Side-chain swaps in an antibody against Q960A1

The antibody fragment discussed here covers a patch of the protein Q960A1 (its UniProt accession) built mostly from beta strands, with a short loop and parts of helices alongside. The surface mixes greasy side chains, charged groups and exposed backbone. All structures, and every shift in binding up or down, come from computation and have not been checked by experiment.

Target sequence: LKGDRIELLLPKNIDQFKKFKKDRTVISSGLITRFVSTRNPKEFSQKWISTKYVKEFNEITVNKDSVVVGAALNIQKMADTLTSSLSINIGKEIDSFIQKFSSPQIANFATWTGAIISGAKSSLSVSDLLILFNVLDAKLTLLNNSGELTQVAIEEFAEKKLFATHTIVNAIFSRSLTGFLFCLKLGETSEQDSTNFNFAALVGNQVSRIFVGLGGQPKRLTSLEVHIDAL

Starting antibody variable domains: VH: EVQLVQSGGGLVKPGGSLRLSCAASGFTFSSYAMNWVRQAPGKGLEWVSYIWSSSIWKYYADSVKGRFTISRDNAKNSLYLQMNSLRAEDTAVYYCARGFLDFYEGMDVWGQGTMVTVSS VL: DIQMTQSPSSVSASIGDRVTITCQASQSISSLLAWYQQKPGKAPKLLIYAASSLQSGVPSRFSGSGSGTYFTLTISSLQAEDFAVYFCQQSYKRPWTFGGGTKVDIK

This is the structural model for those sequences.
Amino acid sequence: LKGDRIELLLPKNIDQFKKFKKDRTVISSGLITRFVSTRNPKEFSQKWISTKYVKEFNEITVNKDSVVVGAALNIQKMADTLTSSLSINIGKEIDSFIQKFSSPQIANFATWTGAIISGAKSSLSVSDLLILFNVLDAKLTLLNNSGELTQVAIEEFAEKKLFATHTIVNAIFSRSLTGFLFCLKLGETSEQDSTNFNFAALVGNQVSRIFVGLGGQPKRLTSLEVHIDAL
Amino acid sequence: EVQLVQSGGGLVKPGGSLRLSCAASGFTFSSYAMNWVRQAPGKGLEWVSYIWSSSIWKYYADSVKGRFTISRDNAKNSLYLQMNSLRAEDTAVYYCARGFLDFYEGMDVWGQGTMVTVSS
Amino acid sequence: DIQMTQSPSSVSASIGDRVTITCQASQSISSLLAWYQQKPGKAPKLLIYAASSLQSGVPSRFSGSGSGTYFTLTISSLQAEDFAVYFCQQSYKRPWTFGGGTKVDIK
């Protein structure tokens, strides 16, 4: 059978990535295995570009005010970074929550970016990583088609469907977050293979953040936040 | 103590060149973005240029694009602005300012300013 | 470019007065708005970032509010040391732009 040739570029830095991205479909580093094993060759784009070896997408930066995690990091590496960089109360809950929705094999392999994009695209499913990003007030650094960086809150990324026109470079989390993080996940069975409902709250911070996932994007409970902050 | 100390200003003729320096101390310079902001005498503030924590991302105001070059040396904790083809309207106090990779944060530490006068 | 329009351009007020300064963007800038104070001969000082977050070390009489296109800086009880020029600045879209400034004079 004669089919299209599949070409995958593995750039080493952001300059190479920007130069060659133009007419290629981007693959996060965690999706390379799935791309190779599950795709129908007749339906494939002929040209792909990976983030896996791009230096800037694999960087971690921790300063006094923020922690920045590159887009090509796997879920476990991101979780470890956040756990060690944020307050102990918040870090422990992050670690506990991620263990509930991701096996060690998946967490060490899949990127957080792939999970965030999948969650942001969905109108029906509930994403555990997306609600975590919402409750932590995550910001995303995006590369637009002009090669310029922009930044948005995680809510805006999903709301404006920016995954269609932008590449995620990193996520940024504030180290000034205080208080207690509480995350809950409910599935259909005791195995909890999928989530029907999730909930995340950060309270005891100066402004509480409370979200619920019932299908589609997490919904912020601003009326509840106001009542909690008044106590 | 977090500090930005500027040098390199002065009087220069139109068409001339000048290089401004900004030395950082008291913080991990390589973890922060940096800005140049200028203020003409008796006027408001104008953003001039931005550089990411690495030198990969650099941005300029349209009024200086092609004439000014921002750079940084993270090993020396130093920020620079090379100004070429200077014009009278470039006359201003120039500030370096620490920014963040998070664009929501603003510029929290400023240098003392250095005067650049472009005059015949 | 995003135009930032401040009003008023100046205000005279007495110690203890509540002073409100407004900043309007020519298009939505979400909450990517900062407020700076500048005293004569000095560098600007960050007061508020992300529209409403108070910078460390800034007195609580300063507060910011707003999102989208309309923002305010409020000094709840003016003090003698608040005599300065105040600037808003957006960081939503390059070029970053400042408002024209508001001079606060004490009567």

Antibody residues carry H: for the heavy chain or L: for the light chain and are numbered sequentially along each chain. Residues without a prefix belong to the target. Each mutant is made from, and compared with, the best design so far, called the template.

The first mutant is H:Ser31Met, in the heavy chain's first binding loop, CDR-H1. The serine rests against Asn63 and hydrogen bonds to it through its backbone. This swap is expected to reduce affinity sharply. No reliable binding arrangement emerges, so the cause is uncertain, though a long, flexible side chain may fit poorly here.

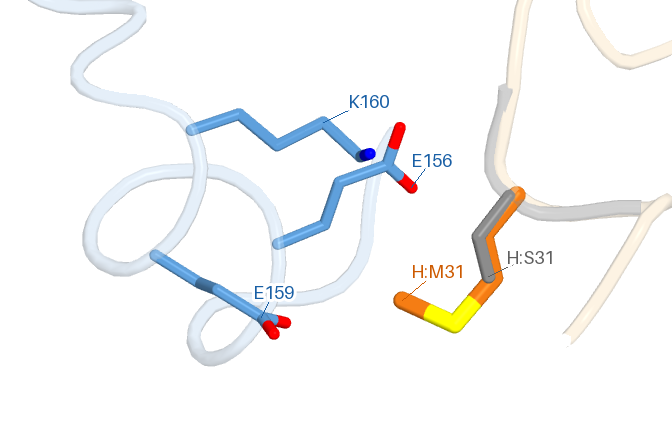
H:Ser31Met with Glu156, Glu159 and Lys160, showing the old side chain in gray, the new one in orange and target residues in blue. Each close-up shows one of several predicted models, with close polar atoms joined by dashes; some don't hold up in repeat predictions, and the text doesn't count them.

Next, H:Tyr32Asn is paired with H:Ile56Tyr in CDR-H2. The original tyrosine touches Asn63, and the isoleucine touches Ile14. The modelled interaction gets much weaker. The antibody cannot be placed with confidence, and neither swap can be blamed alone.

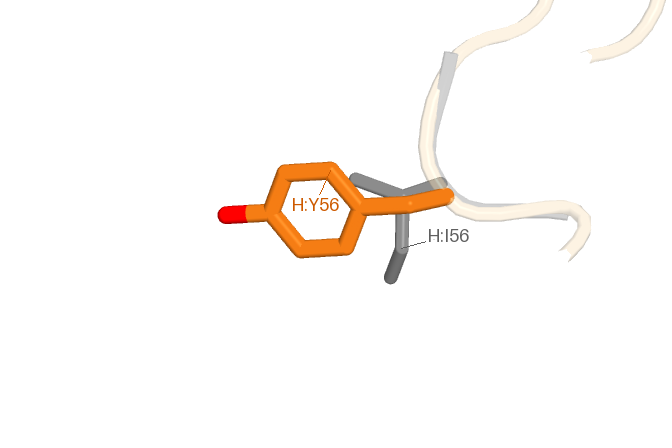
A close view of H:Ile56Tyr.

H:Ser31Lys and H:Trp57Ile replace the serine beside Asn63 and a CDR-H2 tryptophan lying against Ile14, Lys18, Leu143 and Leu149. A large loss of affinity is predicted. There is no dependable structure to inspect, but isoleucine probably cannot cover as much surface as the broad tryptophan ring, and the lysine may add to the cost.

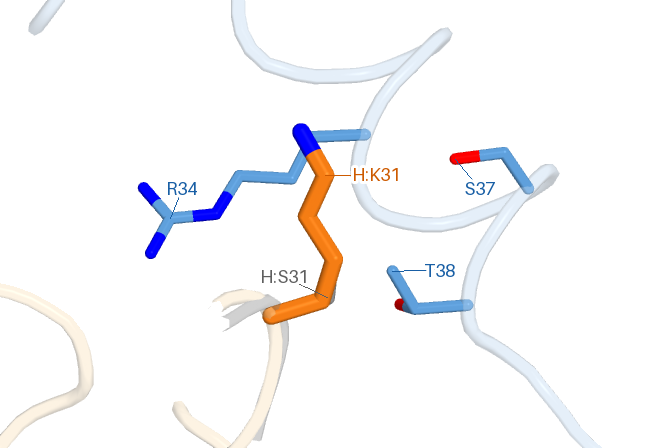
H:Ser31Lys with Arg34, Ser37 and Thr38.

Another mutant combines H:Ser31Ala, again beside Asn63, with H:Phe100Tyr in CDR-H3, where the phenylalanine leans on Asp65. The modelled interaction gets slightly stronger, and this becomes the template. Alanine keeps the backbone bond to Asn63, while tyrosine touches both Asn63 and Asp65 and hydrogen bonds to the latter. That bond may help, perhaps offset by H:Asp108 now lying near the like-charged Asp65, but the effects of the two swaps cannot be separated.

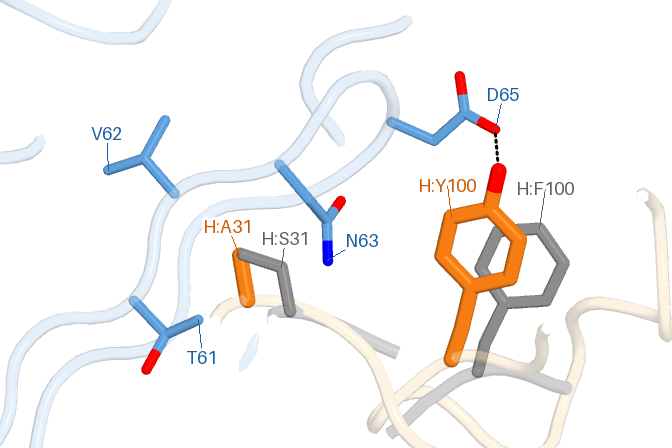
H:Ser31Ala and H:Phe100Tyr with Thr61, Val62, Asn63 and Asp65.

H:Tyr100Phe removes the hydroxyl next to Asp65, and its partner, H:Asp102Val, changes a CDR-H3 residue that touches Ile172. Together they are expected to reduce affinity greatly, and the binding position becomes uncertain. Since the starting antibody docks with phenylalanine at H:100, suspicion falls more on the valine.

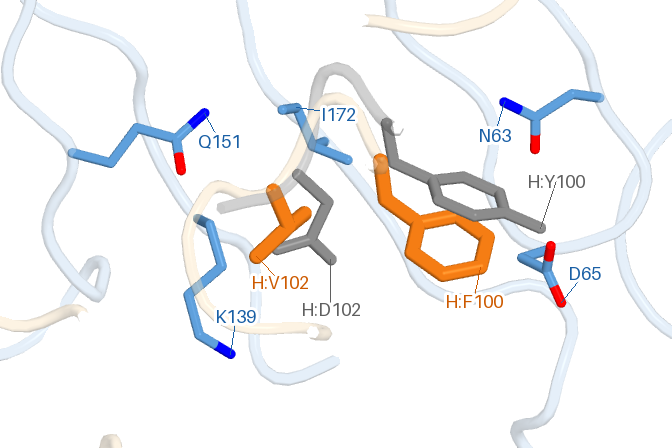
H:Tyr100Phe and H:Asp102Val with Asn63, Asp65, Lys139, Gln151 and Ile172.

H:Tyr32Asp comes alone. In the template, this tyrosine lies against Asn63 and hydrogen bonds to the backbone of Lys64. The modelled interaction becomes far weaker, with no trustworthy complex. Losing the ring and bringing a negative charge toward Asp65 are both plausible causes.

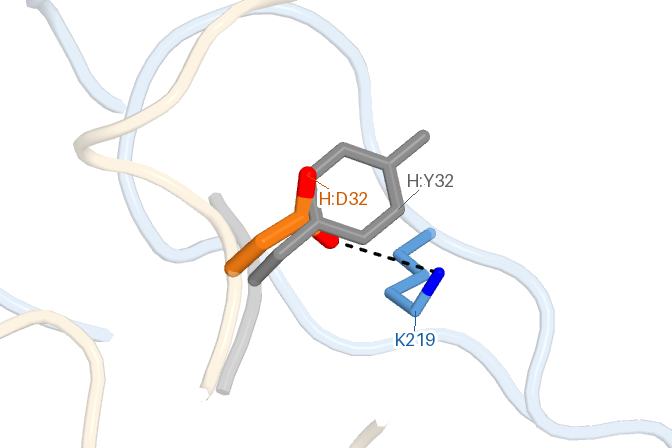
H:Tyr32Asp with Lys219.

In CDR-L3, L:Arg94Asn replaces an arginine that hydrogen bonds to the backbone of Leu149. The swap is expected to enhance affinity and joins the template. Asparagine only grazes Leu149, so the contacts do not explain the gain.

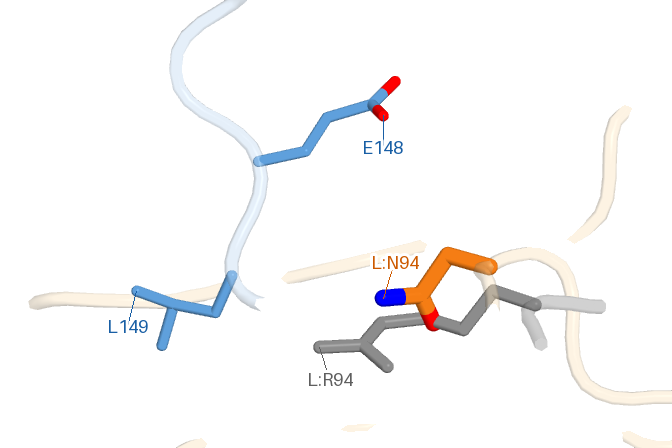
L:Arg94Asn with Glu148 and Leu149.

H:Ile56Ala and H:Tyr100Arg follow. The isoleucine now touches Ile14 and Glu56, while the tyrosine meets Asn63 and bonds to Asp65. Predicted affinity falls steeply, and no convincing placement remains. Arginine might seem a natural partner for Asp65, but any attraction apparently fails to make up for the lost ring, the trimmed isoleucine or both.

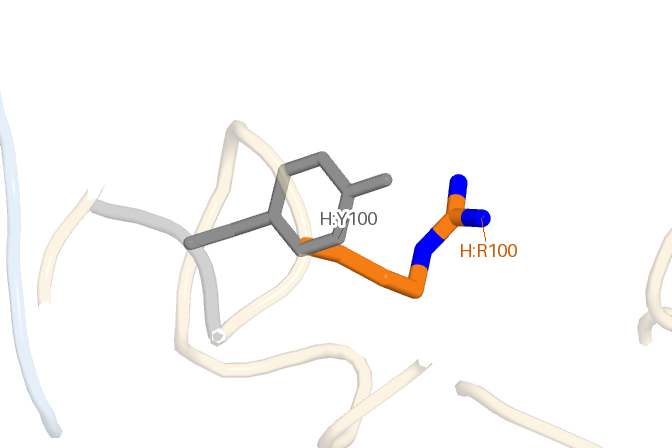
A close view of H:Tyr100Arg.

H:Ile56Thr alters the same neighbor of Ile14 and Glu56, this time with H:Phe103Asn. That CDR-H3 phenylalanine covers Leu149 and Gln151, and its backbone bonds to Gln151. The modelled interaction gets much weaker, leaving the new contacts unclear. Removing a hydrophobic ring from Leu149 could be costly, although the threonine may also contribute.

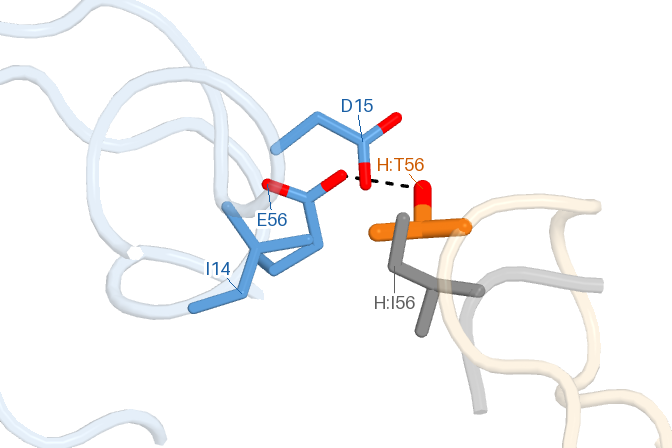
H:Ile56Thr with Ile14, Asp15 and Glu56.

H:Tyr32Trp and H:Tyr104Asp exchange tyrosines that touch Asn63 and Lys139, respectively. This pair is expected to reduce affinity. The tryptophan spans Asn63, Lys64 and Asp65, and both H:Asp104 and H:Asp102 form salt bridges with Lys139, while H:Tyr100 loses touch with Asn63. Exposed salt bridges compete with water, so they may be worth less than the aromatic packing given up.

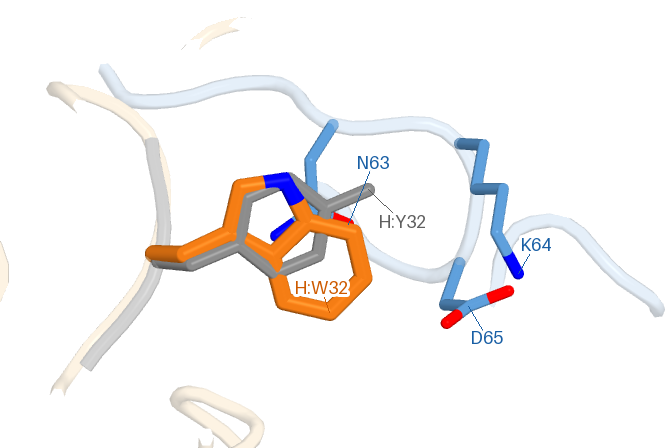
H:Tyr32Trp with Asn63, Lys64 and Asp65.

The next mutant carries H:Ile56Ser and H:Glu105Arg. The isoleucine sits against Ile14 and Glu56, and the CDR-H3 glutamate just brushes Asp65. The modelled interaction gets far stronger, and both swaps enter the template. Serine hydrogen bonds to Glu56, arginine makes a salt bridge with Asp65, and L:Asn94 gains a hydrogen bond to Glu148. Meanwhile, H:Trp57 leaves Lys18 and H:Tyr100 leaves Asn63. Turning repulsion at Asp65 into attraction is a likely benefit, as is giving Glu56 a polar partner, though neither swap is tested alone.

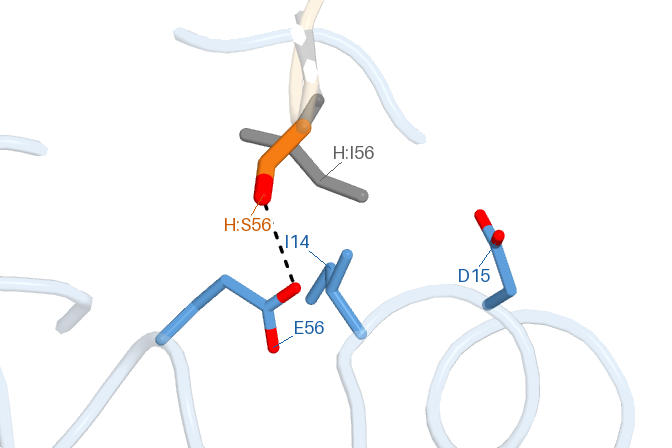
H:Ile56Ser with Ile14, Asp15 and Glu56.

H:Trp52Asn and H:Asp102Leu change a CDR-H2 tryptophan resting on Leu149 and the aspartate beside Ile172. Affinity is expected to drop substantially. Asparagine finds no stable contact, leucine touches Lys139 and Ile172, and the antibody shifts. New contacts form with Lys18, Phe57 and Glu59, but H:Ser56 parts from Glu56 and H:Tyr32 from Asn63. One or both of the replaced residues may help hold the loops in position.

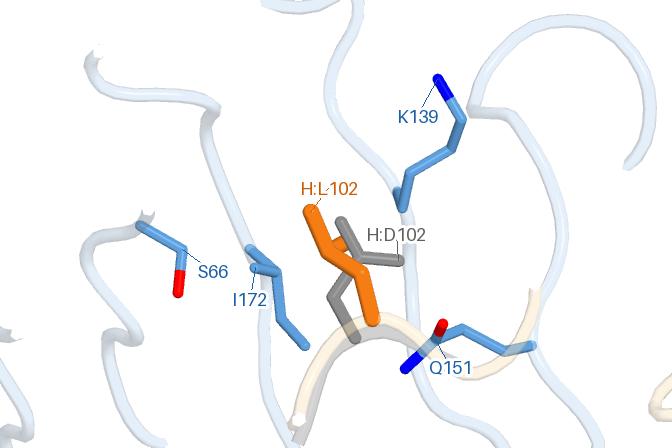
H:Asp102Leu with Ser66, Lys139, Gln151 and Ile172.

H:Phe103Ser and H:Tyr104Asp replace adjacent aromatic residues that together cover Lys139, Leu149 and Gln151, with hydrogen bonds to Gln151 and the backbone of Ala153. The result is a far weaker modelled interaction with no well-defined complex. Two small polar side chains probably cannot reproduce that packing.

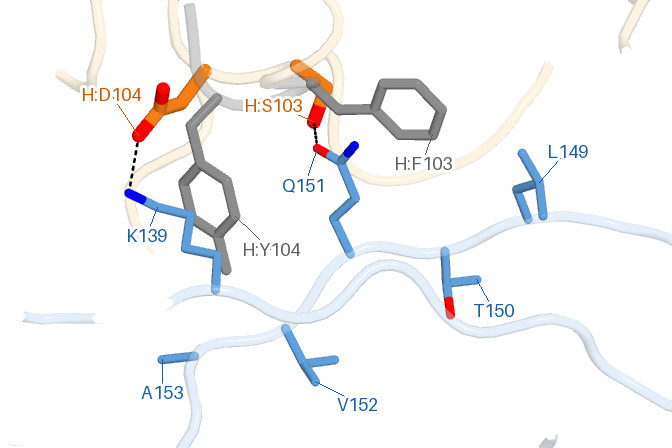
H:Phe103Ser and H:Tyr104Asp with Lys139 and the stretch from Leu149 to Ala153.

H:Ala31Trp enlarges a residue that touches Asn63 and bonds to it through the backbone. The swap is expected to reduce affinity. Tryptophan keeps both interactions, and contacts appear elsewhere with Phe57, Gly147 and Thr150, but the hydrogen bonds from H:Ser56 to Glu56 and H:Tyr100 to Asp65 disappear. Making room for the ring may disturb the wider interface. Size cannot be the whole story, since the smaller methionine causes a larger predicted loss in the starting antibody.

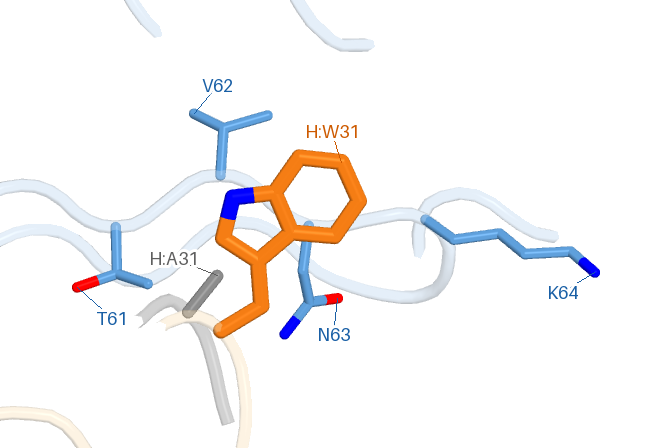
H:Ala31Trp with Thr61, Val62, Asn63 and Lys64.

The best design overall carries H:Ser31Ala, H:Ile56Ser, H:Phe100Tyr, H:Glu105Arg and L:Arg94Asn. Its interface is modelled with confidence, and its predicted interaction is far stronger than that of the starting antibody.

Final sequence: VH: EVQLVQSGGGLVKPGGSLRLSCAASGFTFSAYAMNWVRQAPGKGLEWVSYIWSSSSWKYYADSVKGRFTISRDNAKNSLYLQMNSLRAEDTAVYYCARGYLDFYRGMDVWGQGTMVTVSS VL: DIQMTQSPSSVSASIGDRVTITCQASQSISSLLAWYQQKPGKAPKLLIYAASSLQSGVPSRFSGSGSGTYFTLTISSLQAEDFAVYFCQQSYKNPWTFGGGTKVDIK

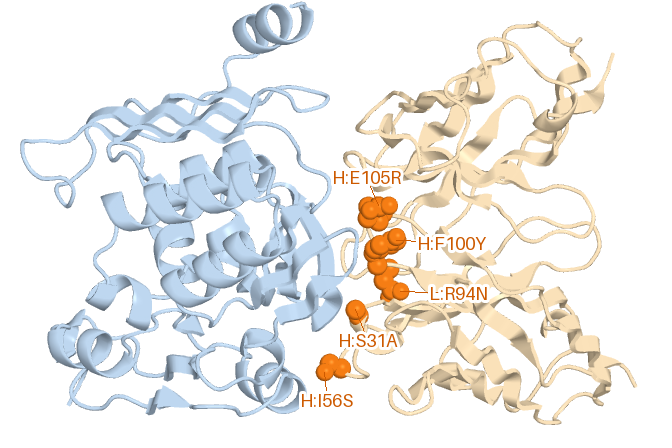
The final complex, with the target in pale blue, the antibody in pale orange and the side chains that differ from the start as orange spheres.

Against this target, the predictions favor aromatic side chains over the strands: H:Trp52, H:Trp57, H:Tyr59 and H:Phe103 around Leu149, and H:Tyr104 against Lys139 and Gln151. The backbones of H:Leu101 and H:Phe103 add hydrogen bonds to Gln151. Around this core, they favor hydrogen-bond donors or positive charge facing the target's acids, with H:Tyr100 and H:Arg105 at Asp65, H:Ser56 at Glu56 and L:Asn94 at Glu148. Of the retained swaps, only L:Arg94Asn shows its benefit in isolation.

The predictions also favor a small residue at H:31, tyrosine at H:32 and aspartate at H:102. They argue against long or bulky side chains at H:31 and aspartate at H:32. Less directly, because the evidence comes from paired swaps, they discourage a hydrophobic residue at H:102 and trading the interface's aromatic rings for smaller or charged groups, even when a new salt bridge forms.